The target was a gamma-glutamylcyclotransferase family protein from Rhabditida.

Target sequence: MENNIYVFVYGTLKKNEPNNHVISDTKTGCHEFISSAKTIPKYTLVVGTKFNIPFCLEIKNKGNQIVGEVYKIDSKKLEVLDELEGYPKFYTRKLIDVICEDGNILKAWIYLLPKYGDEFLKEVSEEMICYSSKGSHGREYVTRSQREERDRNYRLRENPLYYVGLGQDV

Starting minibinder sequence: MTEIQKIILEILEKYDDPDQYLEAIEALMELEENDPNLTKEDKKLINDAIFYVFFIYRERQYEKSQ

Computed backbone of the complex, before any changes:
Amino acid sequence: MENNIYVFVYGTLKKNEPNNHVISDTKTGCHEFISSAKTIPKYTLVVGTKFNIPFCLEIKNKGNQIVGEVYKIDSKKLEVLDELEGYPKFYTRKLIDVICEDGNILKAWIYLLPKYGDEFLKEVSEEMICYSSKGSHGREYVTRSQREERDRNYRLRENPLYYVGLGQDV
Amino acid sequence: MTEIQKIILEILEKYDDPDQYLEAIEALMELEENDPNLTKEDKKLINDAIFYVFFIYRERQYEKSQ
Repeated sequence: MENNIYVFVYGTLKKNEPNNHVISDTKTGCHEFISSAKTIPKYTLVVGTKFNIPFCLEIKNKGNQIVGEVYKIDSKKLEVLDELEGYPKFYTRKLIDVICEDGNILKAWIYLLPKYGDEFLKEVSEEMICYSSKGSHGREYVTRSQREERDRNYRLRENPLYYVGLGQDV
Repeated sequence: MTEIQKIILEILEKYDDPDQYLEAIEALMELEENDPNLTKEDKKLINDAIFYVFFIYRERQYEKSQ
């Protein structure tokens, strides 16, 4: 039950990024920050959709080693992250090698977006190695409530029909 | 409303409980993969709906942690 479980995070869950509280919340399991780290496998890290979400994609023969953070977690926290990411229905996850600042190599879970429409890649940011919400990509992450004034698609917060072009409730 | 918009709406209404949003996403993915008559625009609408549902789903999970 208490095997060492490591997770590698690259997006809004990182320390000092908007959603780190999901990892750090002690009510939903245990966590320990281990190190800044770099993936040994290569991934394509982009900011995508009108919601400015960072995604790691596995595109054959493309990508970079990604800079992020490794946390040691318990199984309860892994279940929380699986639910957060909609694993396995939406994100997939893989156990990969990551290299920590001290040169130590750990096996850590990374969440990856496995499927996306053809148009998705035309609308993403430039690839990056290290994500920051306020990075040079110009696509700052904004929570659902913060988007309602700037991005009219937030009227879809309670009504997904607006997003598909029906205009109801927004 | 186009035929694809009606089908998307039917899926979203069937799974309108937040606890069912992942099932909505699965249904939208199956629609995109299995309907041979979809235009490029149809596929974009379906994909946009998938990301919208997931965004709302995940934002609700973030709110539970605060």

All structures and binding outcomes described here were computed, and none was measured.

The first mutant, E26Q+M29I, left predicted binding about unchanged. In binder helix 2, E26 had packed on target K89 and M29 on target F90, whereas Q26 and the shorter, branched I29 only grazed them. Neither contact therefore seemed essential. The starting design remained the reference, meaning the best design so far.

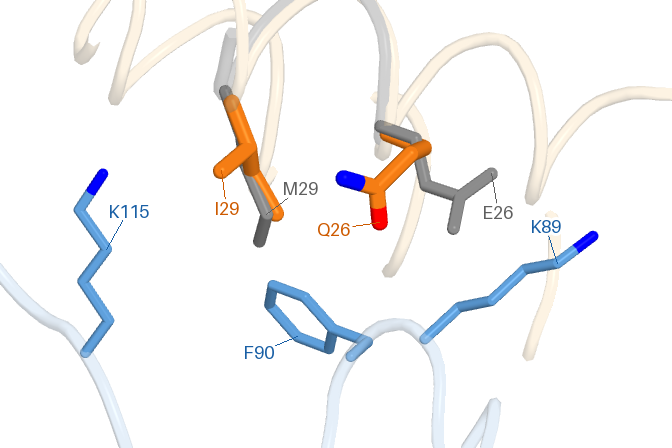
E26Q+M29I beside target K89, F90 and K115, with old side chains in gray, new ones in orange and target residues in blue. Each close-up shows one of several predicted models, with close polar atoms joined by dashes; the discussion ignores those that don't recur across predictions.

F55Y+Y57H, in binder helix 3, was favored by the calculation. Like the phenylalanine before it, Y55 packed on target F51 and I53, but it leaned on target R147 instead of R144 and hydrogen-bonded to the backbone of target V142. H57 kept the tyrosine's packing on target E83 and the hydrogen bond to its backbone. Adding a hydroxyl while keeping the ring at position 55 plausibly helped, although neither substitution was tested alone. This mutant became the reference.

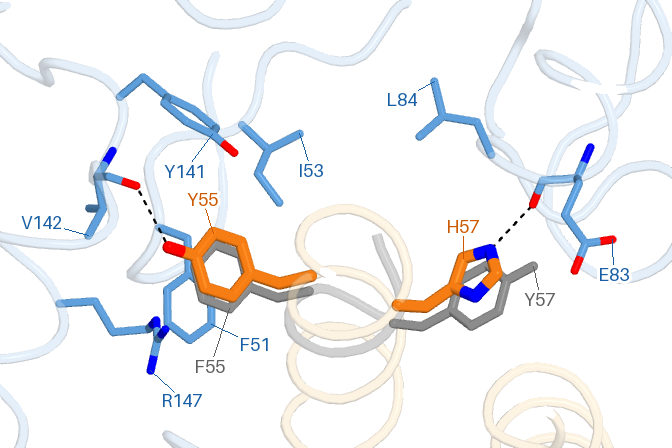
F55Y+Y57H with target F51, I53, E83, V142 and R147.

Y55D+Y62D was predicted to be severely damaging and was discarded. No reliable bound arrangement emerged, so only the old contacts could be examined. Besides the packing by Y55, binder Y62 had covered target N19, V22 and L84 and hydrogen-bonded to N19 and, through its backbone, to target H21. Short, charged aspartates were probably poor covers for these partly nonpolar surfaces.

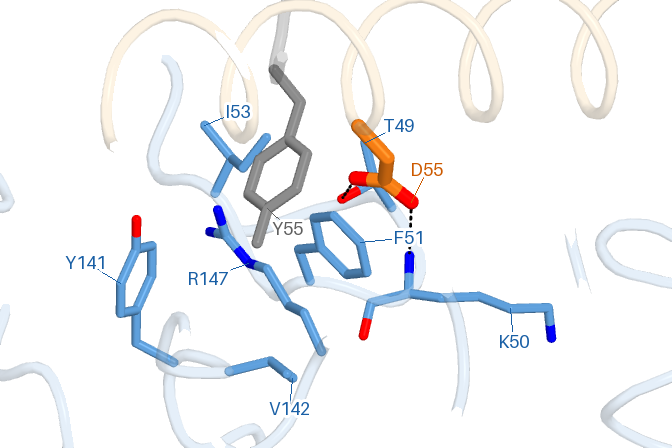
Y55D near target F51, I53, V142 and R147.

With D48T+I50V, the modelled interaction got weaker, and the reference was retained. Binder position 48 moved its packing from target L166 to V164, while V50 still rested on target F90 with one carbon fewer than isoleucine. A salt bridge between binder E26 and target K89 also disappeared. Thinner coverage of F90 may have contributed, but the contacts gave no clear cause.

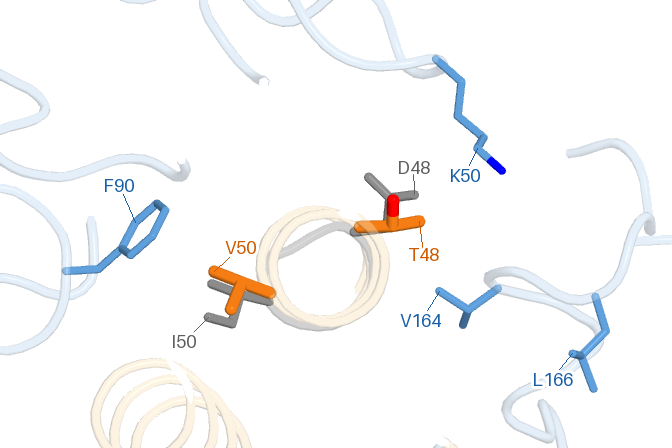
D48T+I50V with target F90, V164 and L166.

The calculation strongly disfavored F54L+E59Q, which yielded no trustworthy complex and was dropped. Binder F54 had packed against target E85, F90 and Y91, and binder E59 had hydrogen-bonded to target Y141. Leucine may have fitted the aromatic patch poorly, and glutamine removed a negative charge close to target R144 and R147. Either change, or both, could have been responsible.

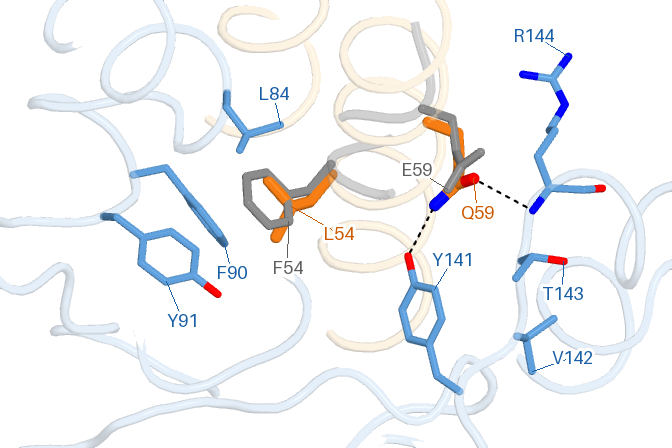
F54L+E59Q near target F90, Y91, Y141 and R144.

L12V+E33D was predicted to diminish binding and was not carried forward. In binder helix 1, V12 packed on target P160, where the leucine had made no consistent contact in the reference. D33 preserved the salt bridge to target K115, and binder Y21 gained contacts with target E83 and G86. These contacts did not explain the decline.

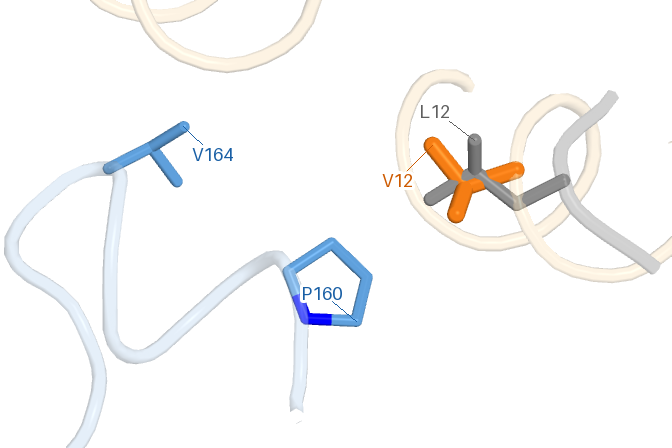
L12V beside target P160 and V164.

L9A+F54W was also disfavored by the calculation, leaving the reference in place. Alanine at binder position 9 gave up most of the leucine's packing on target L161. W54 still met target F90 and Y91 and reached target I53 and F55, but no longer packed on E85. The larger ring may have crowded the site, or its added reach may have failed to offset the loss in helix 1.

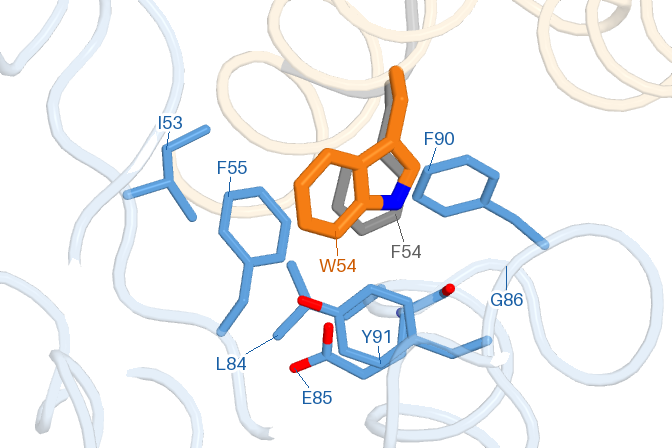
F54W among target I53, F55, E85, F90 and Y91.

For I56L+Y62I, the modelled interaction got stronger. Binder L56 brushed target R147, whereas the isoleucine had lacked a stable partner. I62 gave up the tyrosine's hydrogen bond to target N19 but kept the packing on target N19, V22 and L84 and the backbone hydrogen bond to H21, suggesting that nonpolar coverage sufficed there. Nearby, binder R58 gained a hydrogen bond to target T12, and binder Q61 packed on target E83. The benefit could not be assigned to one substitution, and both entered the new reference.

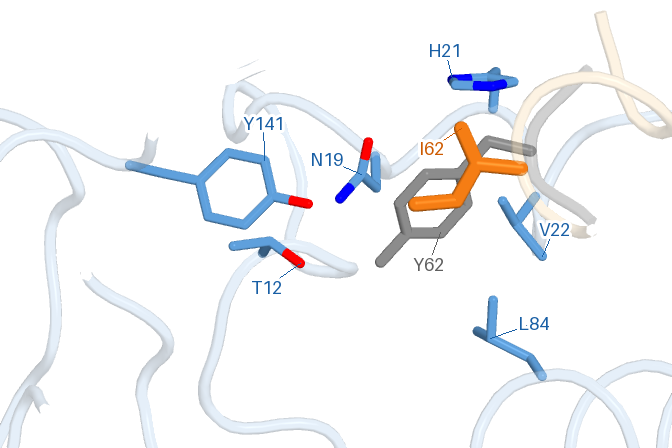
Y62I with target N19, H21, V22 and L84.

N47G+H57W was predicted to be tolerated, without displacing the reference. Glycine at binder position 47 lost the asparagine's packing on target G117. W57 packed on target E83 and hydrogen-bonded to its backbone, as histidine and tyrosine had done. All three carry a hydrogen-bond donor on a ring, which may have mattered more than ring size.

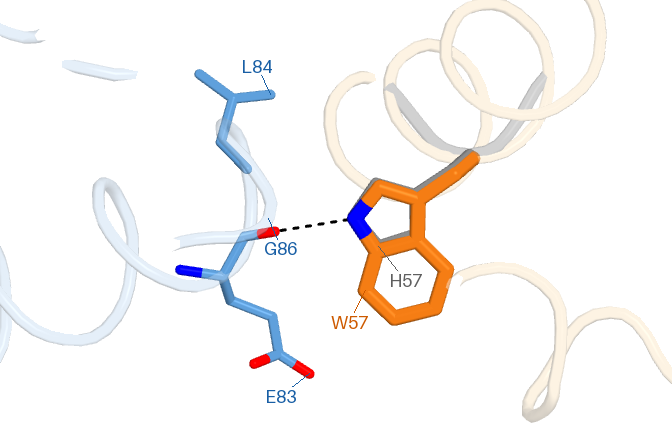
H57W next to target E83, L84 and G86.

E33N+L45Q made little difference to predicted binding and was not adopted. Neutral N33 lost the salt bridge to target K115, while another appeared between binder E23 and target K89. Binder position 45 touched the region around target V164 only lightly, whether leucine or glutamine. The K115 bridge thus appeared dispensable, or at least replaceable.

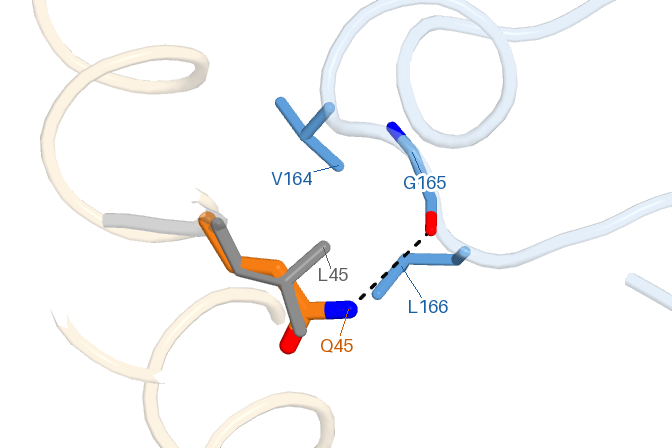
L45Q near target V164, G165 and L166.

The calculation was indifferent to F54M+S65L, so the reference stood. Binder M54 held on to target E85 and F90 but not Y91, suggesting that a flexible nonpolar chain could partly replace the ring. Near the binder's C-terminus, L65 added target T28 to the serine's contact with V22, although binder I62 lost its packing on V22. Gains and losses may have cancelled.

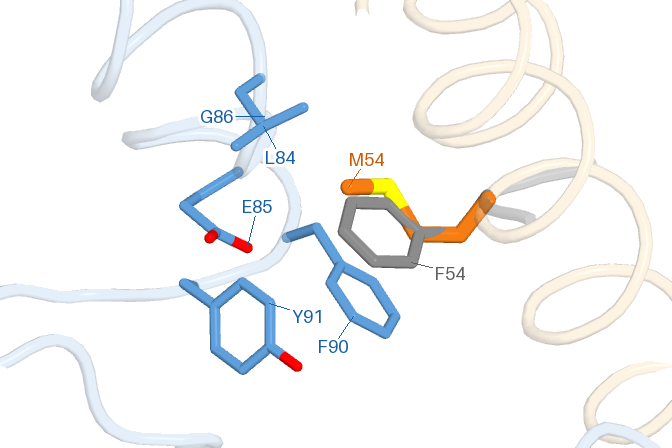
F54M with target E85, F90 and Y91.

Y52F+F54M likewise left the modelled interaction about as strong, and was set aside. Binder F52 kept the tyrosine's packing on target F51 and Y163 and added target L156 and V164, so the hydroxyl seemed unnecessary. M54 again packed on target E85 and F90 alone. Its acceptance with a second partner substitution suggested that position 54 need not be aromatic.

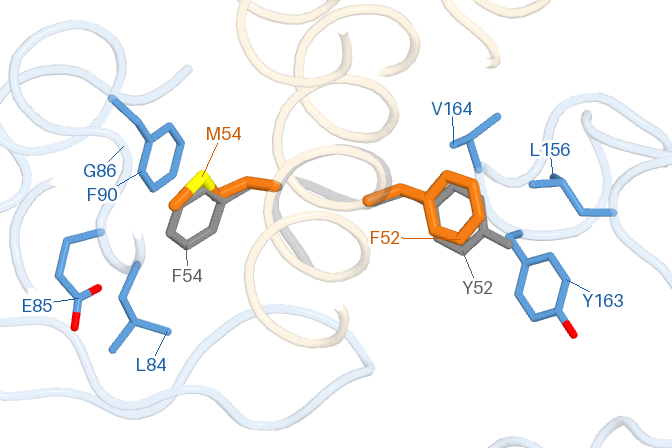
Y52F+F54M with target E85, F90, L156, Y163 and V164.

Q5M+Q66N was predicted to be neutral, and the reference was kept. Binder M5 packed on target V164, which glutamine had only skimmed, but binder L9 lost its packing on target L161. Position 66 remained in slight contact with target H21 and K27 and also grazed D25. Helix 1 appeared to have traded one nonpolar contact for another.

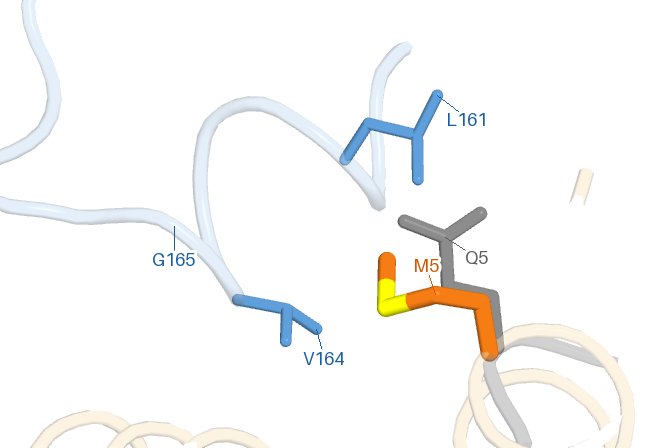
Q5M beside target L161, V164 and G165.

Y55K+R58K was predicted to be tolerated but did not replace the reference. Binder K55 lost the packing on target I53 and R147, yet still lay on target F51 and hydrogen-bonded to target Y141 and the V142 backbone. Unlike aspartate, lysine offers a long nonpolar stem with a donor at its tip, which may explain how it stood in for tyrosine. K58 retained the packing on target L84 and the salt bridge to E85, but not the hydrogen bond to T12. Binder E59 exchanged its hydrogen bonds to target Y141 and R144 for a salt bridge to R147.

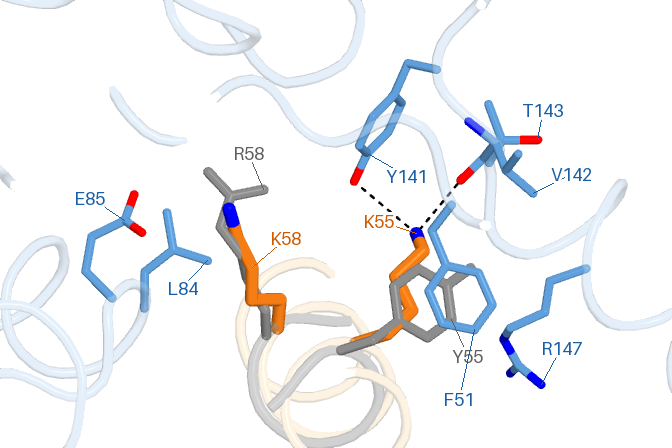
Y55K+R58K with target F51, L84, E85, Y141 and V142.

Y52V+R60K was predicted to boost binding. Binder V52 kept the packing on target F51 and Y163 and added target P160 and V164, while position 60 had no persistent contact as either arginine or lysine. Elsewhere, binder L9, Y21 and Y55 gained packing on target L166, P160 and Y141, respectively. The compact valine may have let this nonpolar surface settle closer to the binder, although an indirect effect of K60 could not be excluded. This mutant became the reference.

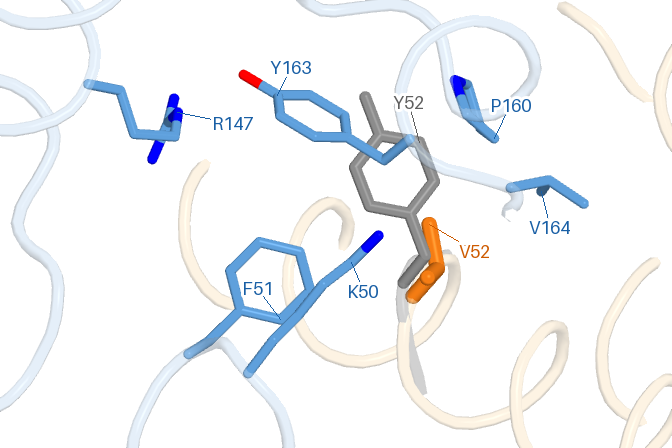
Y52V among target F51, P160, Y163 and V164.

E59M+Q66R was predicted to be damaging and was rejected. Binder E59 had hydrogen-bonded to target Y141 and the R144 backbone and formed a salt bridge with R147, whereas M59 merely packed on R144. R66 packed on target H21, replacing a backbone hydrogen bond to target D25. Both mutants that removed the charge at position 59 fared worse, consistent with a preference for glutamate, though each carried a second substitution.

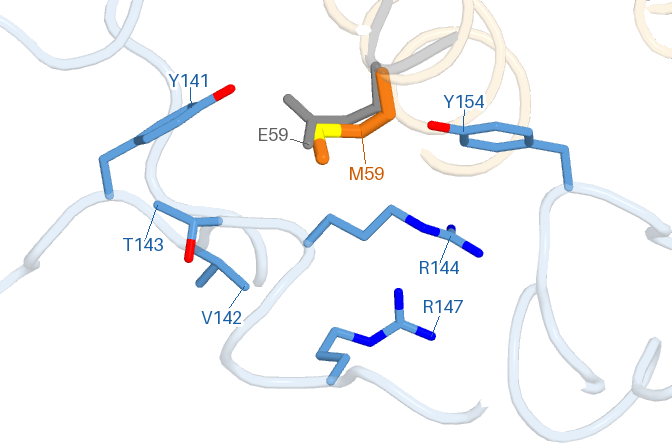
E59M with target Y141, R144 and R147.

The best design combined Y52V+F55Y+I56L+Y57H+R60K+Y62I, all in helix 3. The calculation strongly favored it over the starting design and gave a confident interface.

Final sequence: MTEIQKIILEILEKYDDPDQYLEAIEALMELEENDPNLTKEDKKLINDAIFVVFYLHREKQIEKSQ

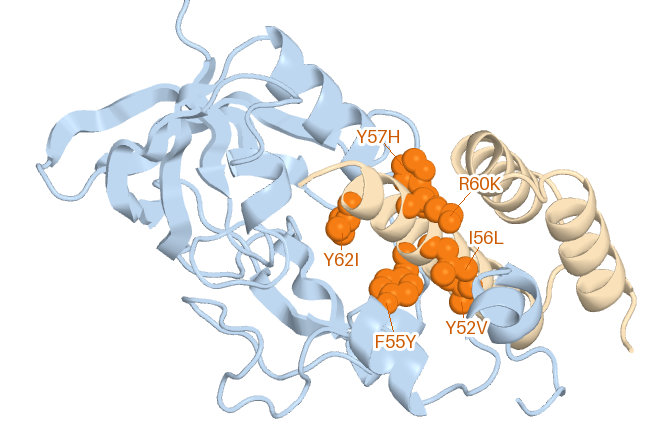
The final complex, with the target in pale blue, the binder in pale orange and side chains that differ from the start as orange spheres.

Overall, the predictions favored an interface carried by binder helix 3. At its nonpolar center, binder F51, which was never varied, packed on target T49, F55, F90, L113 and F120. Beside it, the preferred designs had isoleucine at binder position 50 against target F90, and phenylalanine or methionine at 54 against target E85 and F90. Compact valine at 52 and leucine at 56 suited the surface around target P160 and Y163, with helix 1 leucines covering target L161 and L166. Isoleucine at 62 suited target V22 and L84.

The favored polar features were a long side chain with a donor at binder position 55, reaching the target V142 backbone, and a ring with a donor at 57, facing target E83. A positive charge at 58 paired with target E85, and glutamate at 59 with target Y141 and R147. Binder positions 5, 26, 29, 45, 47 and 65 appeared more permissive.

The predictions argued most strongly against aspartates at 55 and 62 together, and against leucine at 54 with glutamine at 59. They also disfavored the mutants carrying tryptophan at 54, methionine at 59 or smaller side chains at 9, 12 or 50, although each of these was seen only alongside another substitution.